Sequence changes in a minibinder designed against a Spongiibacter GreA/GreB domain protein

The target was the transcription elongation factor GreA/GreB C-terminal domain-containing protein from Spongiibacter.

Target sequence: MSSRETTQTIKRNIADKRESLFPAQRLSGLLSDTPIFSQPAELLAILCRLEQASVGDNRVQLGDHVLLECGEFSELLCVKLVLPKDVTLRHYHLSVFSPLGRAVYQQPLGAELSIKMARRSVTFRLLHFYR

Starting binder sequence: SKAMELAFTRIALTTHKRAKRTGKTIAEALAEVKAENAGKPELKEPIRKNELLVEHLPEEELRKLFAQLGRMYLRAIAQ

Predicted structure:
């Protein structure tokens, strides 16, 4: 299967799963970029990563659509990774400044992401991404 | 580092106060702050990080953010 055909198949599968939005109430803090703005060390860290970003290749970049599996709930989440100025609620955009966005940014396929919550970690697996 | 965090938030406070005093946007105020501090190499990176915020956030969010970062600076130096 060509790389283009594989990407098109993944894109269609992700679109079909968009209706199954992540159940946001328990984990909404993972999707919000508001908290980083009271965390200067974390804000500086993501700004450094954004400044050093290169074009290519086998890692998640801004503008990518990503398919994530939440280990705790065995649920799929499909979002587009964007800057805060490009967030639209209707289109399932994830701010790169959010805890989940920071965790998935620049990660390769198959990455296991662990994001600390107050009392536990929530894990995700990066199943696919496309441009 | 703590020094980088302090300088980063101090530049945000300076920019916020200038924007509020003059009615300019955060971007315009930061450009003035950068020009005023061009001879201070230790401020180059803190200013650049503030510029990245300006590049990546809309103005309404920048106004709130720079005010918040400024309050964090004031709290940090009060200790």
């Amino acid at each position: 299967m060509s790389s283009r055909e594989t990407t098109q198949t993944i894109k269609r599968n992700i679109a079909d799963k968009r209706e199954s939005l992540f159940p946001a109430q328990r984990l909404s803090g993972l999707l919000s970029d508001t908290p980083i703005f009271s965390q200067p060390a974390e804000l500086l860290a993501i700004l450094c990563r954004l400044e050093q970003a290169s074009v290519g290749d086998n890692r998640v970049q801004l503008g990518d659509h990503v398919l994530l599996e939440c280990g705790e709930f065995s649920e799929l989440l499909c979002v587009k990774l964007v800057l805060p100025k490009d967030v639209t609620l209707r289109h399932y955009h994830l701010s790169v400044f959010s805890p989940l966005g920071r965790a998935v940014y620049q990660q390769p396929l198959g990455a296991e992401l662990s994001i600390k919550m107050a009392r536990r970690s929530v894990t995700f697996r990066l199943l696919h991404f496309y441009r | 580092s703590k020094a980088m965090e302090l300088a980063f938030t101090r530049i945000a406070l300076t920019t916020h106060k200038r924007a509020k005093r003059t009615g300019k946007t955060i971007a315009e105020a930061l450009a003035e702050v950068k020009a005023e501090n061009a001879g201070k190499p230790e401020l180059k990176e803190p200013i650049r990080k503030n510029e990245l915020l300006v590049e990546h956030l809309p103005e309404e969010e920048l106004r709130k953010l720079f005010a918040q970062l400024g309050r964090m600076y004031l709290r940090a130096i009060a200790q």

All structures, and the effect of every change in sequence, were predicted by computation rather than measured.

(1) Changing binder Glu5 to Asp and Leu53 to Asn gave a much poorer predicted binder than the starting design, which remained the reference, meaning the best design so far. In the reference, Glu5 in helix 1 touched target Ala41 and Leu44, and Leu53 in helix 3 lay against target Leu43 and Leu47. The mutant could not be placed reliably on the target. A polar amide facing two leucines was a plausible cause, but its effect could not be separated from that of shortening residue 5.

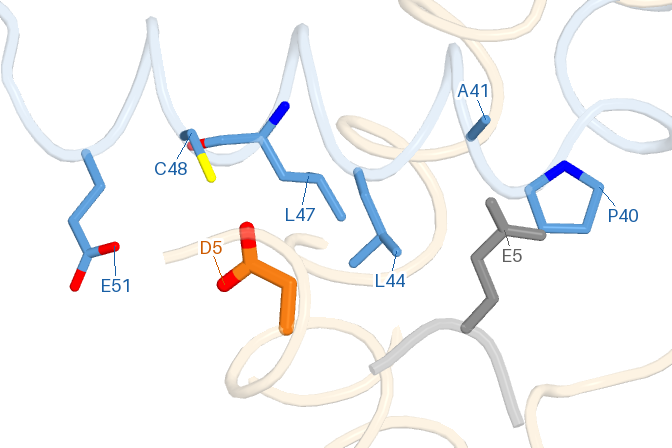
Glu5 to Asp, overlaid on the reference pose, with the old side chain in gray, the new one in orange and target residues including Pro40, Ala41 and Leu44 in blue. In every panel, a dashed line is a polar contact in that particular model; some don't hold up in repeat predictions, and the text doesn't count them.

(2) Binder Lys49 to Tyr weakened predicted binding and was not kept. This helix 3 lysine ran along target Leu44, Leu47 and Cys48 and ended in a salt bridge to target Glu51. Tyrosine preserved the nonpolar contacts but could not supply the charge, which probably accounted for the loss. Binder Met4 also lost contact with target Leu44.

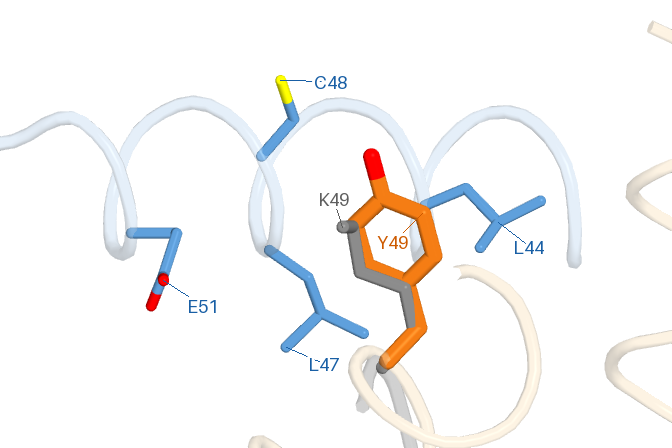
Lys49 to Tyr, with target Leu44, Leu47, Cys48 and Glu51.

(3) Binder Leu53 to Trp was strongly disfavored by the calculation and was discarded. The leucine had fitted against target Leu43 and Leu47, whereas the mutant had no dependable binding geometry. Since tryptophan is also hydrophobic, the result suggested that the space beside these leucines was too small for its double ring.

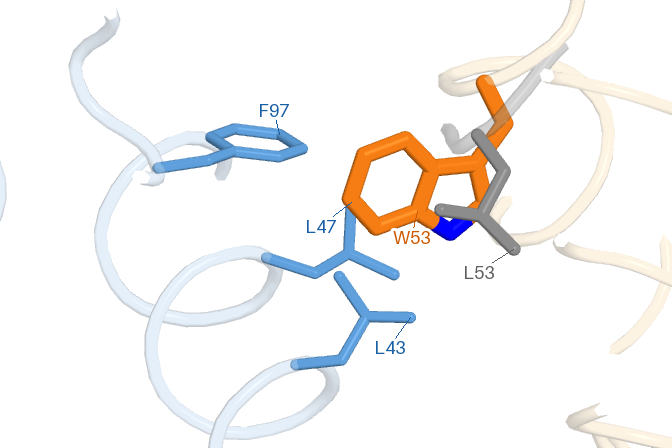
Leu53 to Trp, with target Leu43, Leu47 and Phe97.

(4) With binder Lys49 changed to Ile, the design was predicted to bind much worse, and the reference stood. No reliable complex emerged, so the new contacts were unknown. Isoleucine could not have formed the salt bridge to target Glu51, and its short, branched shape may also have followed target Leu44, Leu47 and Cys48 less well than the flexible lysine chain.

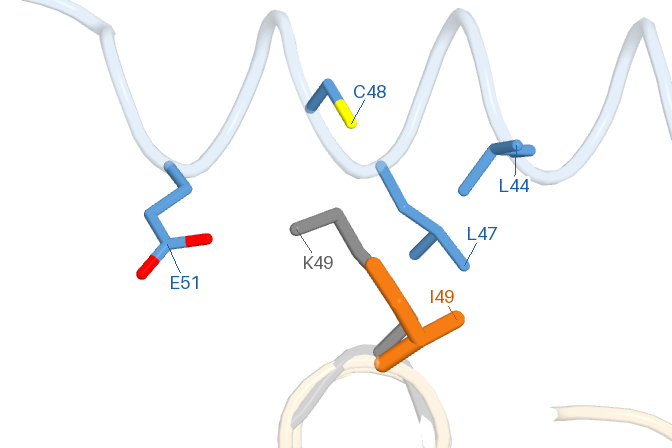
Lys49 to Ile, with target Leu44, Leu47, Cys48 and Glu51.

(5) Binder His56 to Asp made predicted binding much weaker and was dropped. The histidine, at the end of helix 3, had rested on target Leu83, but the position of the mutant on the target was uncertain. A short carboxylate is costly to remove from water and was probably ill suited to this nonpolar surface.

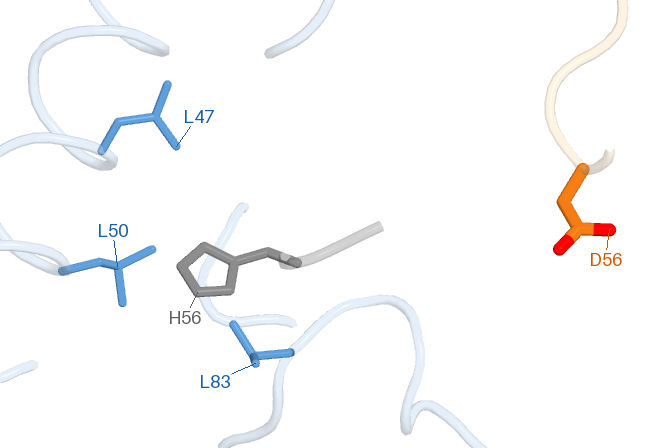
His56 to Asp, overlaid on the reference pose, with target Leu47, Leu50 and Leu83.

(6) Binder Glu61 to Gln produced a better predicted binder, which became the reference. Glu61 in helix 4 had made no consistent contact with the target, whereas glutamine settled against target Phe37. The two side chains are nearly the same size, so removing the negative charge probably made it easier to approach the aromatic ring.

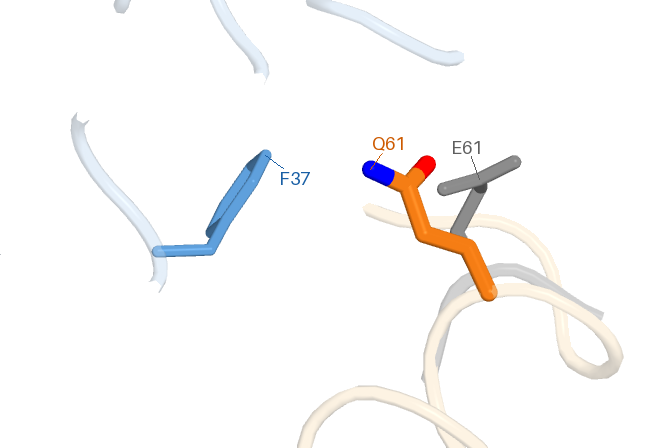
Glu61 to Gln, with target Phe37.

(7) Binder Lys49 to Tyr, now made in the Gln61 background, was again disfavored by the calculation and set aside. The ring touched target Leu44, Leu47 and Cys48, but the salt bridge to target Glu51 was gone. Binder Glu45 no longer sat close to that same glutamate, as had also happened in mutant 2, yet any relief of repulsion was apparently too small to compensate.

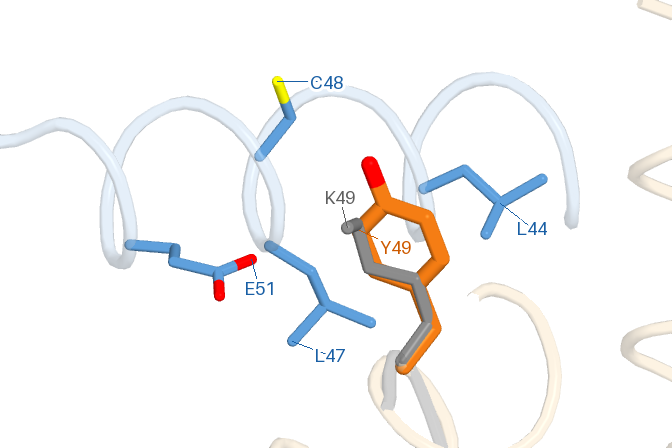
Lys49 to Tyr, shown beside target Leu44, Leu47, Cys48 and Glu51.

(8) The mutant combining binder Glu5 to Tyr and Leu57 to Trp was predicted to bind much worse, and neither change was retained. Glu5 had contacted target Ala41 and Leu44, while Leu57, in the loop after helix 3, had contacted target Phe37 and Pro84. Either larger side chain might have crowded its site, but with two changes and no trustworthy model of the complex, the cause remained open.

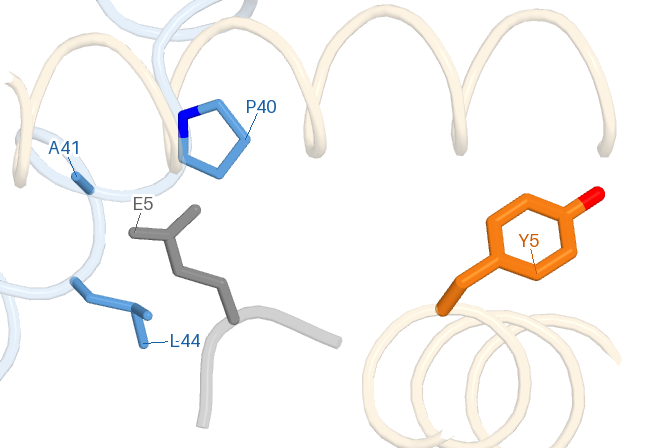
Glu5 to Tyr, overlaid on the reference pose, with target Pro40, Ala41 and Leu44.

(9) Binder Leu53 to Val gave a much poorer predicted binder and was rejected. The mutant had no well-defined position on the target. Valine may have been too short to reach target Leu43 and Leu47, and it is also less favorable in a helix than leucine. Together with the tryptophan result, this suggested that position 53 required a particular size and shape as well as hydrophobicity.

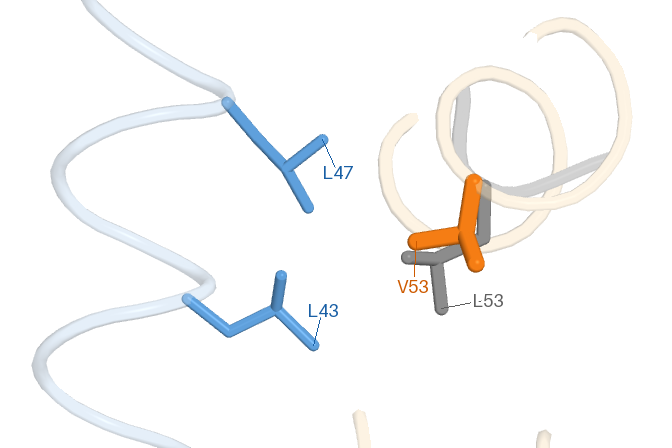
Leu53 to Val, with target Leu43 and Leu47.

(10) Predicted binding was weaker after binder Arg48 was changed to Ala, so the arginine stayed. From helix 3, it had joined binder Lys49 in pairing with target Glu51, whereas alanine made no lasting contact with the target. A new contact between binder Leu57 and target Phe97 did not make up the difference. Both basic residues therefore appeared to contribute, although they shared one acidic partner.

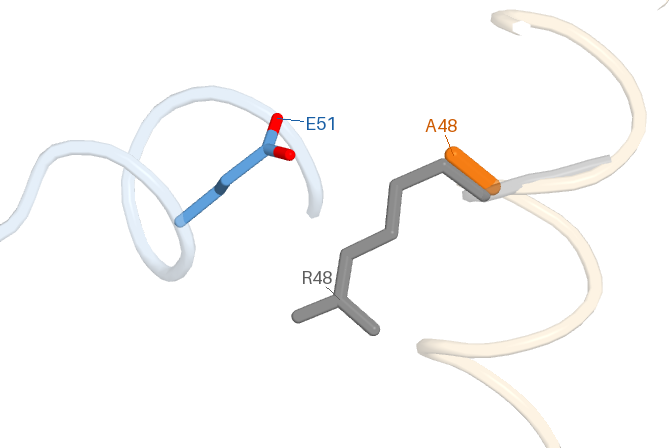
Arg48 to Ala, with target Glu51.

(11) Binder Met72 to Phe was strongly favored by the calculation and joined Gln61 in the new reference. The helix 4 methionine had touched target Ser38 and Pro40, while phenylalanine touched only Pro40. Further away, binder His56 gained a hydrogen bond between its backbone and that of target Lys85, binder Leu57 reached target Phe97, and binder Gln61 hydrogen-bonded to target Asp33. Aromatic rings stack well on proline, and this pairing may have seated the whole binder more closely.

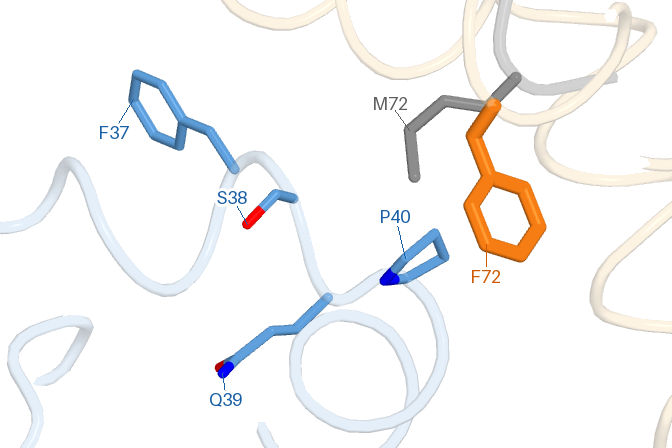
Met72 to Phe, with target Phe37, Ser38, Gln39 and Pro40.

(12) Changing binder His56 to Tyr and Leu57 to Phe strengthened predicted binding, and both changes passed into the reference. Tyr56 kept the contact with target Leu83 and the backbone bond to target Lys85, and extended to target Leu47, Leu50 and Phe97. Phe57 retained target Phe37, Pro84 and Phe97 and added target Asp33. Elsewhere, binder Phe8 reached target Pro40, while binder Gln61 lost its bond to target Asp33 and binder Leu65 left target Leu43. Fuller coverage of the hydrophobic surface was a likely reason for the gain, although neither change was tested alone.

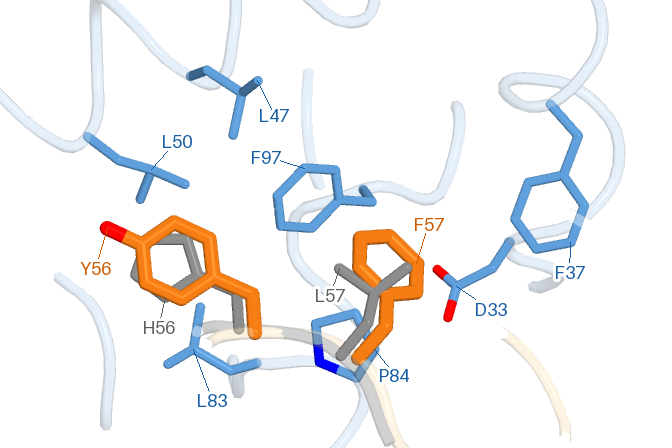
His56 to Tyr and Leu57 to Phe, with target Asp33, Phe37, Leu47, Leu50, Leu83, Pro84 and Phe97.

(13) Binder Pro58 to Phe left predicted binding about the same and was not adopted. The loop proline had contacted target Pro84 and Lys85, and phenylalanine contacted only the latter. Binder Gln61 meanwhile exchanged its contact with target Phe37 for a hydrogen bond to target Asp33. The larger ring seemed to rearrange the local contacts without net benefit.

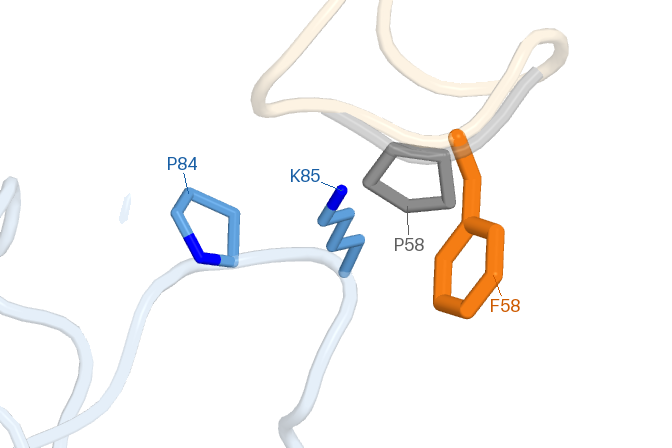
Pro58 to Phe, with target Pro84 and Lys85.

(14) Binder Leu52 to Phe was neither favored nor disfavored by the calculation, and the reference was unchanged. Leu52 in helix 3 had lain against target Leu47 and Glu51, whereas phenylalanine kept only Glu51. The lost leucine contact thus appeared dispensable, in contrast to the sensitivity of neighboring binder position 53.

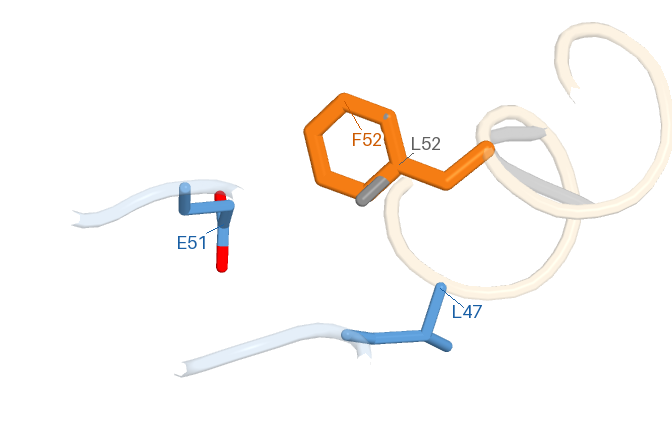
Leu52 to Phe, with target Leu47 and Glu51.

(15) The binder Tyr56 to Lys mutant was predicted to bind about as well as the reference, which kept its tyrosine. Lysine reached the same target residues, Leu47, Leu50, Leu83 and Phe97, and preserved the backbone bond to target Lys85, although binder Lys49 lost contact with target Leu47. The long hydrocarbon portion of lysine probably stood in for the ring, something the short aspartate of mutant 5 could not have done.

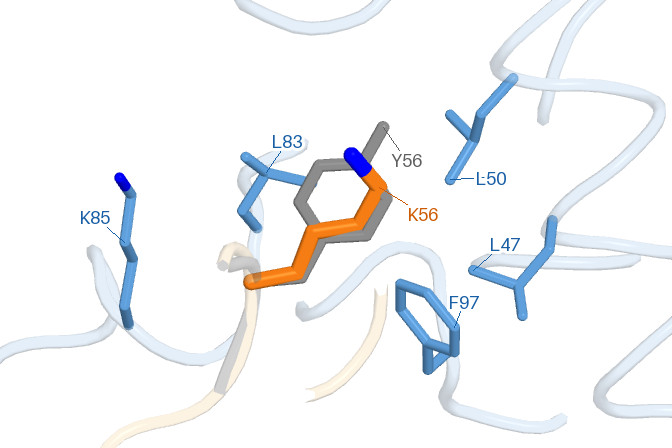
Tyr56 to Lys, with target Leu47, Leu50, Leu83, Lys85 and Phe97.

(16) Binder Tyr56 to Met gave a comparable predicted binder and was not carried forward. Methionine reproduced the nonpolar contacts of tyrosine and its backbone bond to target Lys85, and binder Lys49 again parted from target Leu47. This supported the inference that reach and nonpolar surface mattered more at position 56 than aromaticity.

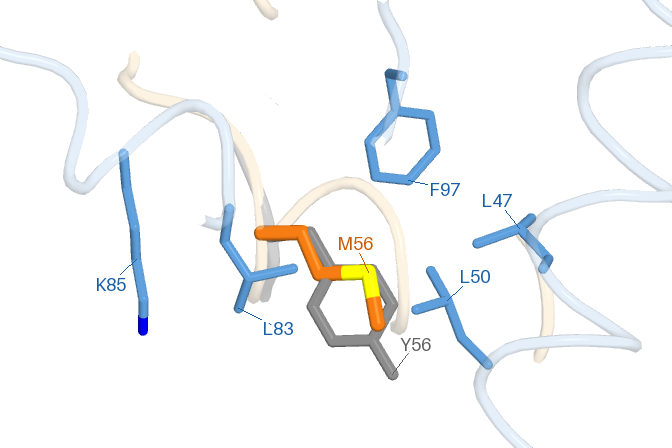
Tyr56 to Met, with target Leu47, Leu50, Leu83, Lys85 and Phe97.

(17) Binder Gln61 to Lys made little difference to predicted binding, and glutamine was retained. Lysine still lay against target Phe37 and added a salt bridge to target Asp33, while binder Phe57 lost its contact with that aspartate. Surface salt bridges often yield little because water competes for both charges. Glutamine and lysine both touched the ring and lacked the original negative charge, which may have been what counted.

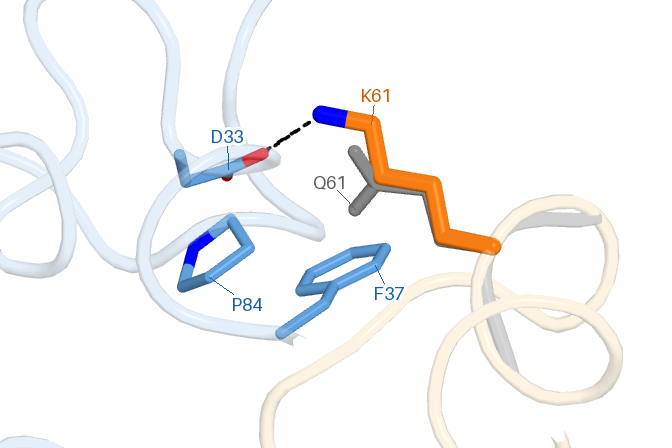
Gln61 to Lys, with target Asp33, Phe37 and Pro84.

(18) Changing binder Arg48 to Gly and Lys49 to Glu made predicted binding much weaker, and the mutant was discarded. Both salt bridges to target Glu51 disappeared. Gly48 made no persistent contact, while Glu49 kept target Leu47, lost target Leu44 and brought a negative charge close to target Glu51. Binder Phe8 and Thr9 also came away from target Pro40. Lost attraction, new repulsion and a helix loosened by glycine could all have contributed, in unknown proportions.

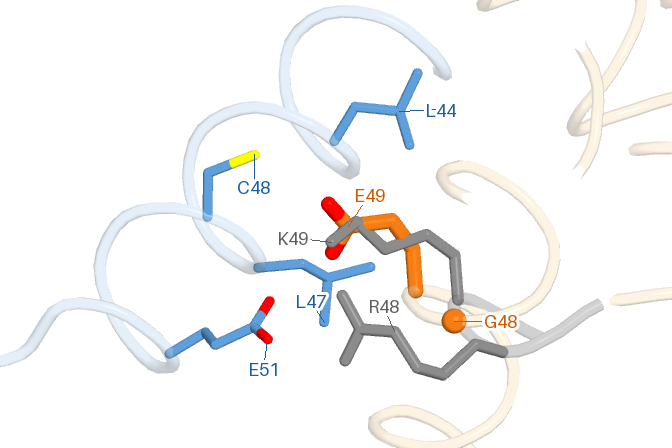
Arg48 to Gly and Lys49 to Glu, with target Leu44, Leu47, Cys48 and Glu51.

The best design overall was mutant 12, which carried His56 to Tyr, Leu57 to Phe, Glu61 to Gln and Met72 to Phe. It was a much better predicted binder than the starting design, and its interface was modelled with confidence.

Final binder sequence: SKAMELAFTRIALTTHKRAKRTGKTIAEALAEVKAENAGKPELKEPIRKNELLVEYFPEEQLRKLFAQLGRFYLRAIAQ

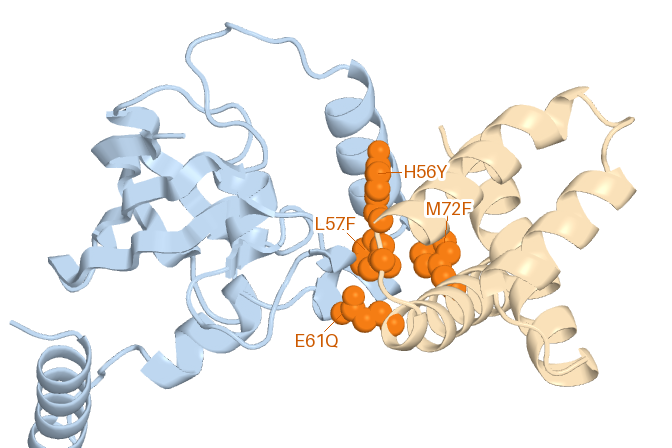
The final complex, with the target in pale blue, the binder in pale orange and the side chains that differ from the start as orange spheres.

Taken together, the predictions favored a binder that covered target Leu43, Leu44 and Leu47 with well-fitted nonpolar groups and met target Glu51 with positive charge. Binder Phe8, which was never varied, lay across these leucines. Leucine was preferred at binder position 53, and Arg48 and Lys49 supplied the charge. On either side of this core, the calculation favored phenylalanine at binder position 72 against target Pro40, and a long side chain at position 56 (Tyr, Met or Lys) against target Leu47, Leu50, Leu83 and Phe97, in combination with binder Phe57. Glutamine or lysine suited binder position 61 beside target Phe37, while binder positions 52 and 58 accepted phenylalanine without gain. The predictions argued against a larger or smaller residue at binder position 53, loss of positive charge at 48 or 49, and acidic side chains at 56 or 61.